# Mutating a nanobody against a response regulatory domain-containing protein

The target was a response regulatory domain-containing protein from Pseudomonadota.

Target sequence: MTQSKPSIAIVEDDSDQLHSIEEFLLDSGYSVWGAGSAEAFYKGFTVQPVDVVLLDLGLPGEDGLSVASLLKSRPEVGVIILSARDSLDDRLAGMRAGADRYLVKPVNLLELAANIDATASRLAPRTAVDPAGSLIAATIPVAKAACWVLAMKDWVLSSPQGKCLPLTTHEFMFLQQLLRADGQPVSKRDLSTHLFGARAQNGAERLNLLLTRLRKKAAEAFSEPLPVKTLHQIGYAFTASAQLVQDTQRLH

Starting nanobody, numbered sequentially along the chain: DVQLVESGGGLVQAGGSLRLSCAASGFTIGEALMYWGRQAPGKGREWVSFINEYGNFIAYASSVKGRFTISRDNAKNTLYLQMNNLKPEDTALYYCAKEDETEEGDTSSWGQGTQVTVSS

All structures and binding outcomes described here were computed, not measured.

## 1. F50Y

Predicted binding after F50Y was better than that of the starting design. In the binder's CDR2, F50 had rested against target residues G183, A237 and T239. Tyrosine kept those contacts and added a hydrogen bond to the G183 backbone. The gain probably came from placing a hydroxyl beside a polar backbone group without giving up the ring. This variant became the incumbent.

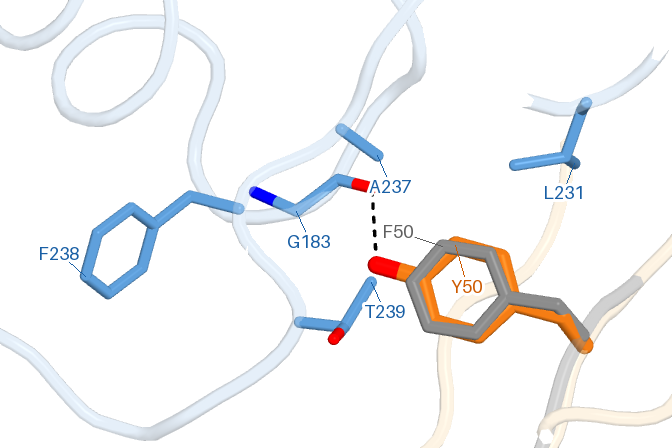
F50Y beside target G183, A237 and T239, with the old side chain in gray, the new one in orange and target residues in blue. In every panel, a dashed line is a polar contact in that particular model; the text follows the consensus of the predictions, so the two can differ.

## 2. Y50F+I58A

The Y50F+I58A variant's modelled grip on the target was far looser than the incumbent's. Restoring phenylalanine removed the hydrogen bond to target G183. Binder position 58, also in CDR2, made no steady target contact with either side chain. Shortening it may have weakened support for the loop, but that effect was not tested alone on the incumbent. Both mutations were discarded.

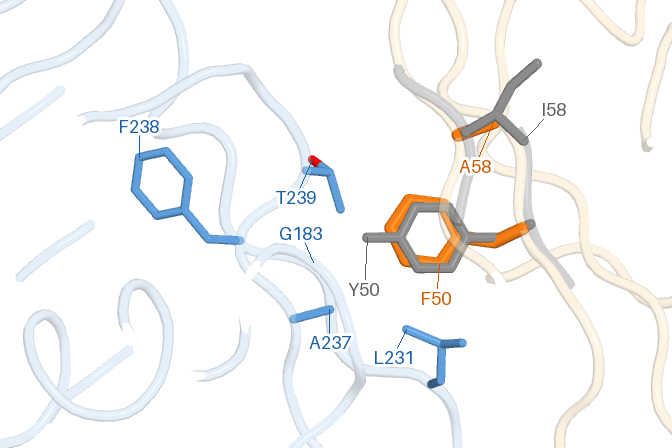
Y50F+I58A, shown with target G183, A237 and T239.

## 3. N52T+E104I

After N52T+E104I, the binder was predicted to bind far more loosely. In CDR2, N52 had hydrogen-bonded to the backbone of target T239, whereas the shorter, branched threonine merely lay against that residue. In CDR3, E104 had grazed target K188 and N208, and isoleucine only brushed target H232. Binder D106 also lost its backbone hydrogen bond to H232. The missing bonds offered a plausible explanation, though neither mutation could be singled out, and neither was kept.

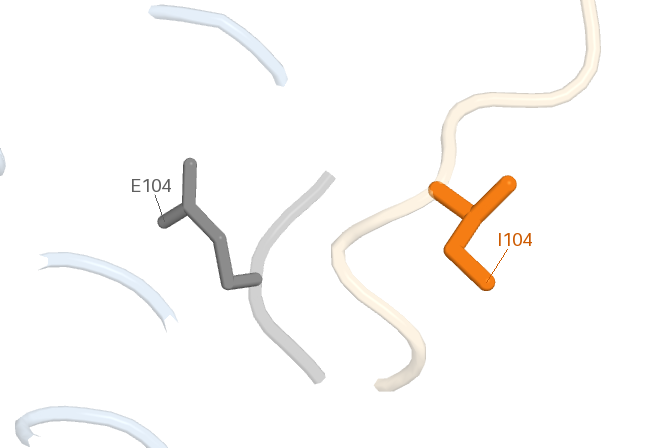
E104I, with the old binder laid onto the new pose and no target residue near enough to draw.

## 4. E53S

The sequence containing E53S bound the target more loosely in the prediction. The CDR2 glutamate had formed a salt bridge with target K229, while the short, neutral serine made no steady contact. Other contacts shifted, and binder D106 gained a salt bridge with target R215, but this apparently did not make up for the lost charge pairing. E53 stayed.

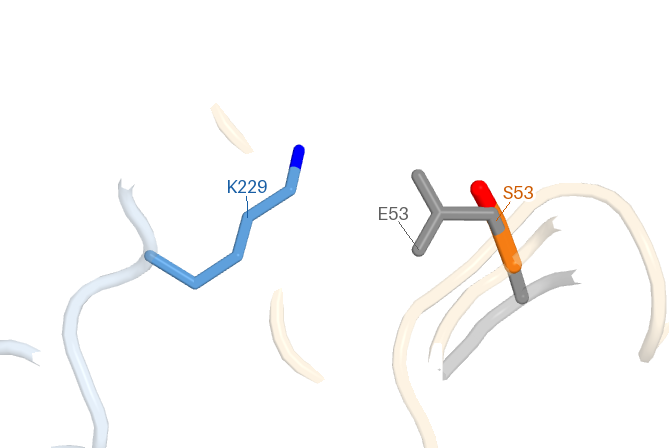
E53S beside target K229.

## 5. F57E+D106E

Computed affinity following F57E+D106E decreased sharply relative to the incumbent. The CDR2 ring of F57 had spread across target G183, T239, A240 and S241, of which glutamate reached only T239. In CDR3, E106 touched and hydrogen-bonded to target H232, replacing the backbone hydrogen bond of D106. Trading a broad aromatic face for a charged group was the likelier cause, although the mutations were not separated. The incumbent stood.

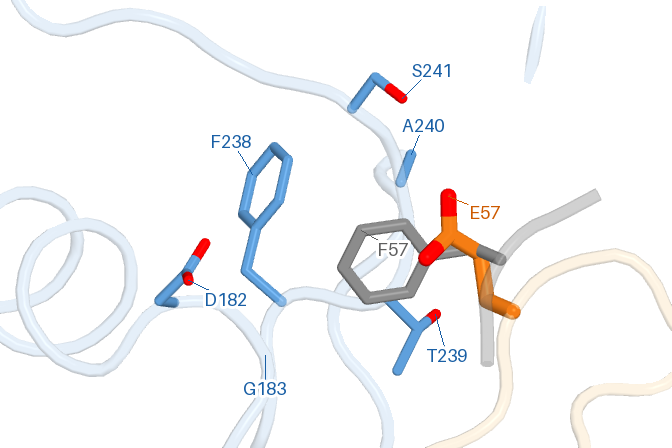
F57E among target G183, T239, A240 and S241.

## 6. D100G+S108R

Introducing D100G+S108R gave essentially no shift in predicted binding. Both positions lay in CDR3. D100 had only skimmed target T230, and glycine formed a backbone-to-backbone hydrogen bond with it. S108 had touched target H232, whereas arginine found no steady partner. The gains and losses may have cancelled, or may each have mattered little. Neither mutation was carried forward.

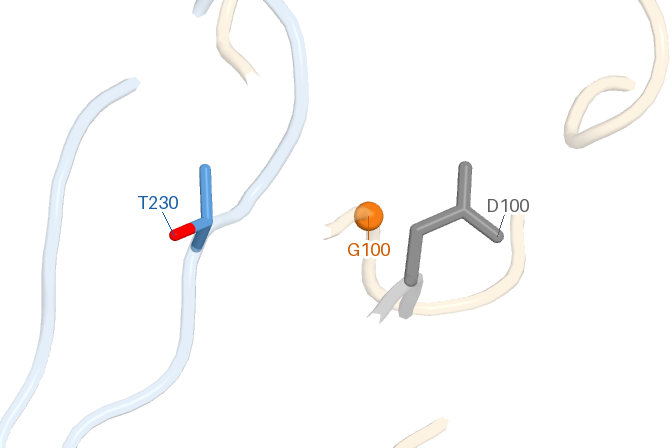
D100G next to target T230.

## 7. Y35F+E53D

Predicted binding after Y35F+E53D was worse than that of the incumbent. In CDR1, phenylalanine preserved the contact of Y35 with target L231 but lacked the hydroxyl needed to bond to the backbone of target H232. In CDR2, aspartate retained the salt bridge with target K229. The lost hydrogen bond was the more visible change, but the shorter acid could also have contributed. Both were dropped.

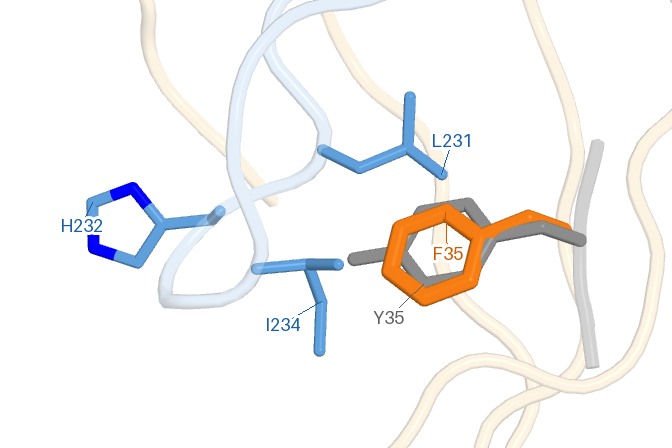
Y35F with target L231, H232 and I234.

## 8. F57Y+E99S

The F57Y+E99S variant's predicted grip on the target was tighter than before. In CDR2, tyrosine covered the same target residues as phenylalanine: G183, T239, A240 and S241. In CDR3, position 99 gave up its salt bridge with target K229 and instead hydrogen-bonded to the backbone of target T230. Since binder E53 already paired with K229, another acid there may have been dispensable. Neither mutation could be credited alone, and together they defined the new incumbent.

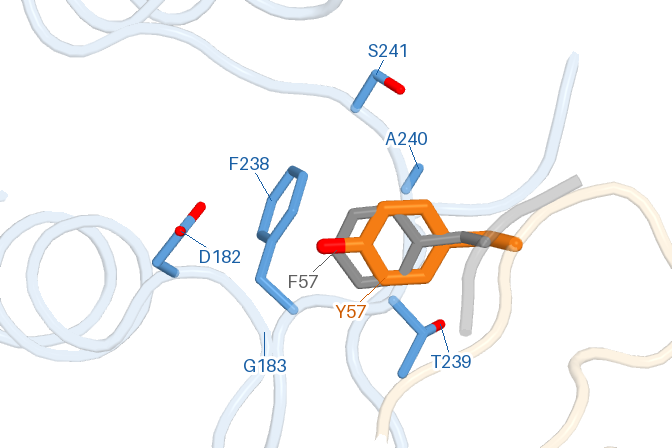
F57Y against target G183, T239, A240 and S241.

## 9. L33T

After L33T, the binder was expected to bind about as before. The CDR1 leucine had touched target K229 and T239, and the smaller threonine kept only the K229 contact. Meanwhile, binder Y50 regained contact with target A237. The full hydrophobic bulk of leucine therefore seemed unnecessary, but the incumbent retained L33.

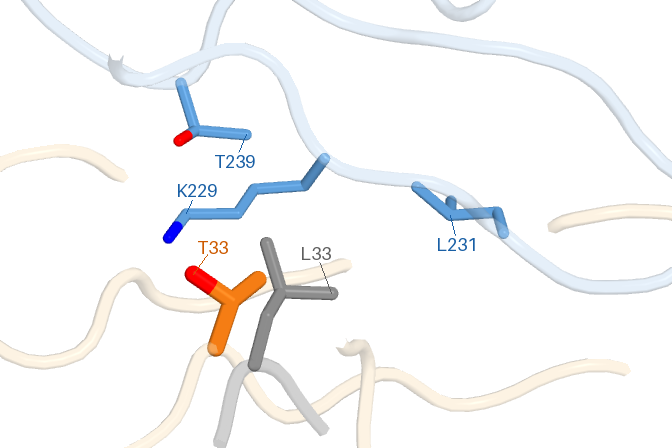
L33T near target K229, L231 and T239.

## 10. E53W+Y57H

The sequence containing E53W+Y57H was predicted to bind far more loosely. These CDR2 mutations removed the acid paired with target K229 and put a smaller, more polar ring where tyrosine had covered target G183 and T239 to S241. The variant could not be placed reliably on the target, so there were no trustworthy new contacts to explain the result. It was discarded.

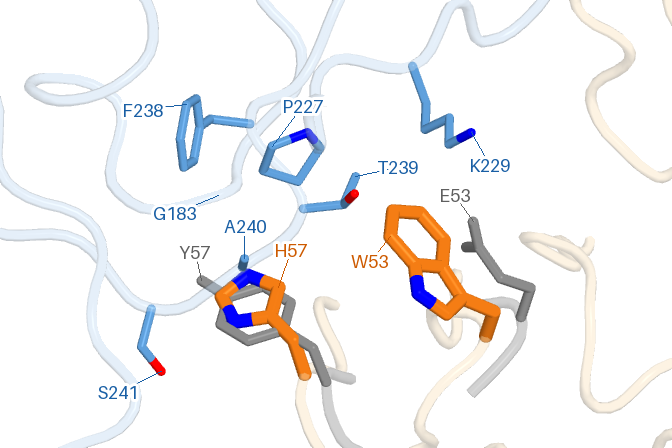
E53W+Y57H, shown with target G183, K229, T239, A240 and S241.

## 11. Y35N

Modelled affinity following Y35N decreased greatly relative to the incumbent. Asparagine at this CDR1 position still touched target L231, but the hydrogen bond to the target H232 backbone disappeared, as did the contact of binder W47 with L231. Phenylalanine had lost the same bond in variant 7. The site thus appeared to need a polar group held at the reach of a tyrosine ring, and Y35 remained.

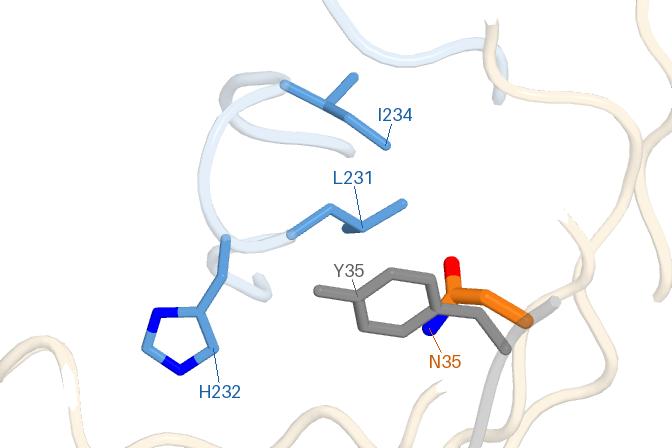
Y35N beside target L231, H232 and I234.

## 12. Y50S+E53Q

Introducing Y50S+E53Q brought a steep decline in predicted binding. Serine lost the hydrogen bond to target G183 and the ring contacts with G183 and T239, leaving only a glancing approach to target L231. Glutamine, similar to glutamate in size but uncharged, hardly reached target K229. Either CDR2 loss could have contributed, and neither mutation was retained.

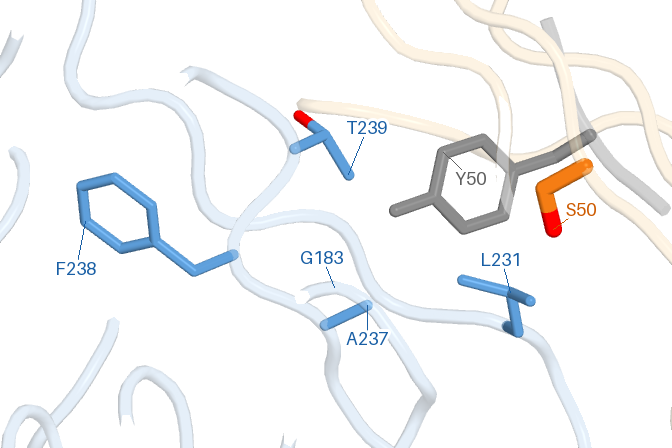
Y50S with target G183, L231 and T239.

## 13. Y50N

Computed binding after Y50N was worse than that of the incumbent. Asparagine only brushed target G183 and L231, reproducing neither the tyrosine's hydrogen bond to G183 nor its contact with target T239. Together with the phenylalanine and serine variants, this suggested that the CDR2 site benefited from both a ring to fill the space and a hydroxyl at its tip. Y50 was kept.

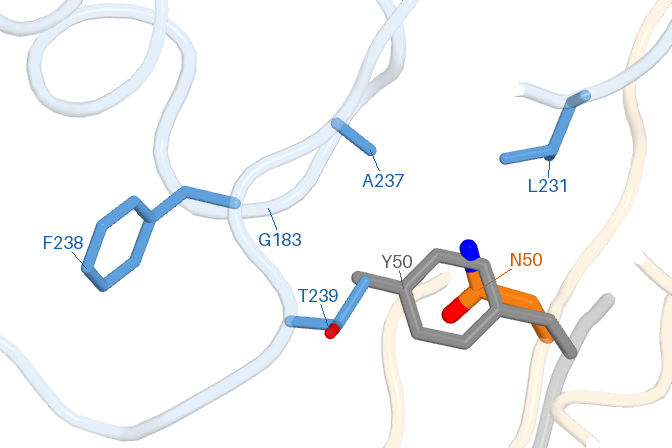
Y50N near target G183, L231 and T239.

## 14. D106H

The D106H variant's modelled grip was about as tight as before. In the incumbent, this CDR3 aspartate formed a salt bridge with target K188, lay against target H232 and made a backbone hydrogen bond to it. Histidine retained only a faint touch on H232. The contacts did not explain why these losses cost so little. The incumbent was unchanged.

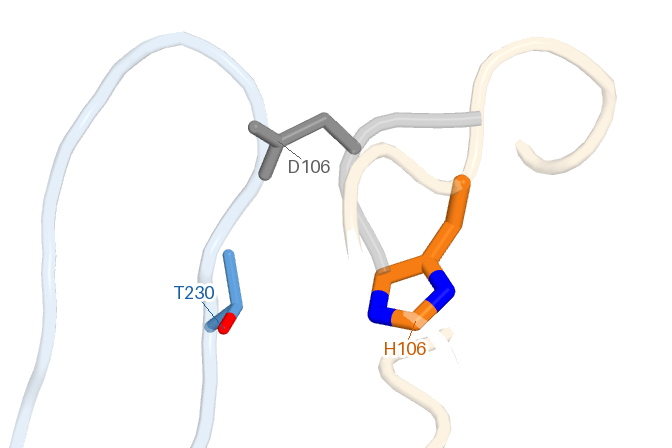
D106H with target T230, the old binder laid onto the new pose.

## 15. E53D

After E53D, the binder was predicted to bind more loosely. The salt bridge from CDR2 to target K229 survived. In CDR3, E101 and D106 gained contacts with target R215, while D106 lost its backbone hydrogen bond to target H232. Aspartate is a methylene shorter than glutamate and may have reached the lysine with poorer geometry. The result also cautioned against blaming variant 7 on Y35F alone. E53 was retained.

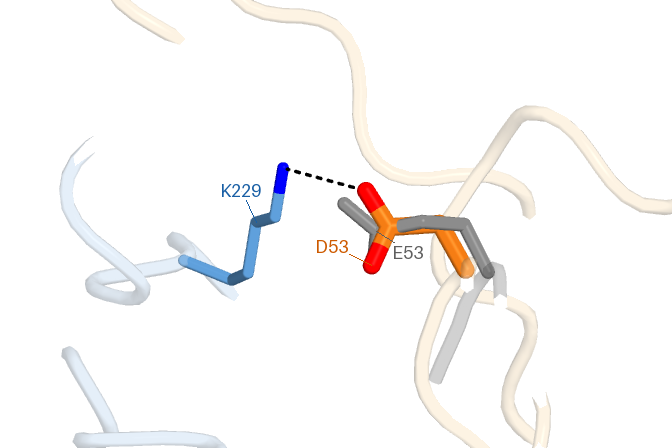
E53D next to target K229.

## 16. Y54N+A59R

The sequence containing Y54N+A59R bound the target more tightly in the prediction. Both original CDR2 residues had been marginal, with Y54 grazing target P225 and A59 grazing target G183. Asparagine made no steady contact, but arginine lay along G183, formed a salt bridge with target D182 and hydrogen-bonded to its backbone. Binder N52 lost its bond to target T239. A long, positive side chain reaching an acidic loop residue was the likelier source of the gain, although A59R was not tested alone. The pair entered the incumbent.

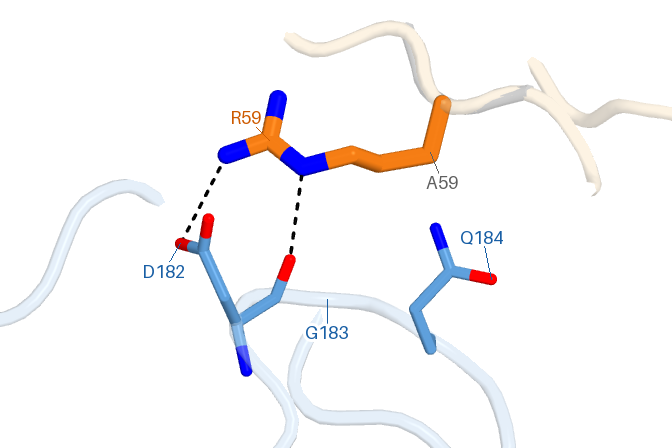
A59R beside target D182, G183 and Q184.

## 17. R59E+D106E

Predicted affinity following R59E+D106E fell far below that of the incumbent. Glutamate at CDR2 position 59 still touched target G183 but lost the salt bridge and hydrogen bond to target D182, which it may have repelled. In CDR3, D106 had lacked a steady contact, and E106 only skimmed target H232 and Q233. Binder N52 recovered its bond to target T239. The charge reversal was the more plausible cause, though D106E, also present in variant 5, could not be cleared. Both were rejected.

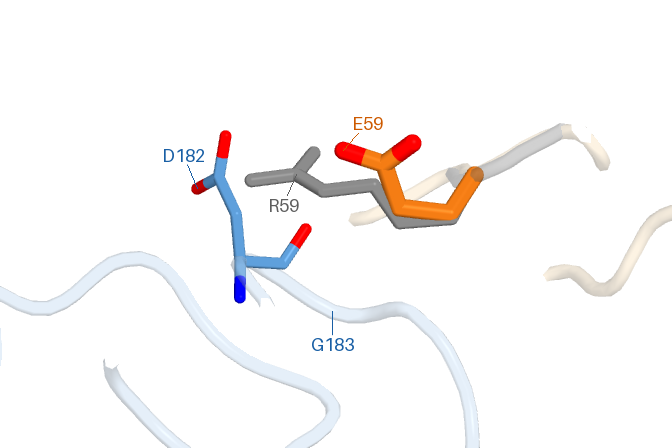
R59E with target D182 and G183, the old binder laid onto the new pose.

## The final design and what the target favored

The best design was variant 16, which carried F50Y+Y54N+F57Y+A59R+E99S. Its interface was modelled with confidence, and its predicted binding was far better than that of the starting nanobody.

Final sequence: DVQLVESGGGLVQAGGSLRLSCAASGFTIGEALMYWGRQAPGKGREWVSYINENGNYIRYASSVKGRFTISRDNAKNTLYLQMNNLKPEDTALYYCAKSDETEEGDTSSWGQGTQVTVSS

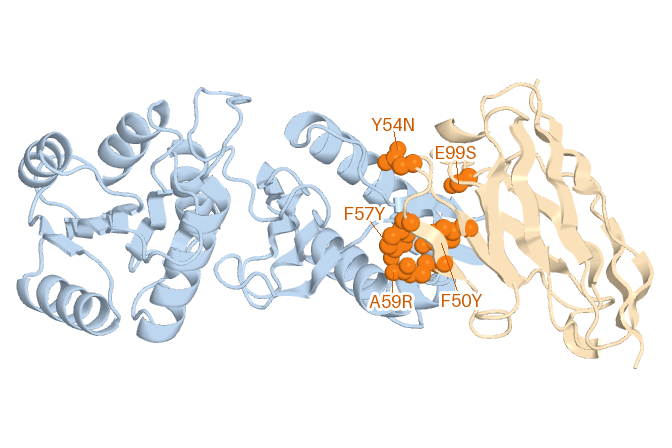
The whole final complex, with the target in pale blue, the binder in pale orange and side chains that differ from the start as orange spheres.

The predictions favored aromatic side chains that covered the target's surface and, where possible, bonded to its backbone. Tyrosine did both at binder position 35, against target L231 and H232, and at position 50, against target G183 and T239. Position 57 suited a broad ring over target T239 to S241. Framework residues W47, Y60 and W110 also contacted the target but were never varied.

Around these rings, the predictions favored long, complementary charges: glutamate at binder position 53 for target K229 and, on evidence from paired mutations, arginine at 59 for target D182. A small polar serine at 99, bonded to the target T230 backbone, was part of another favorable pair.

Changes at binder positions 33, 100 and 108, and histidine at 106, made little predicted difference. The changes to avoid were shrinking the tyrosines at 35 and 50 or removing their hydroxyls, and shortening or neutralizing E53. Variants with an acid at 57 or 59, or containing N52T or I58A, were also disfavored, although each carried a second mutation.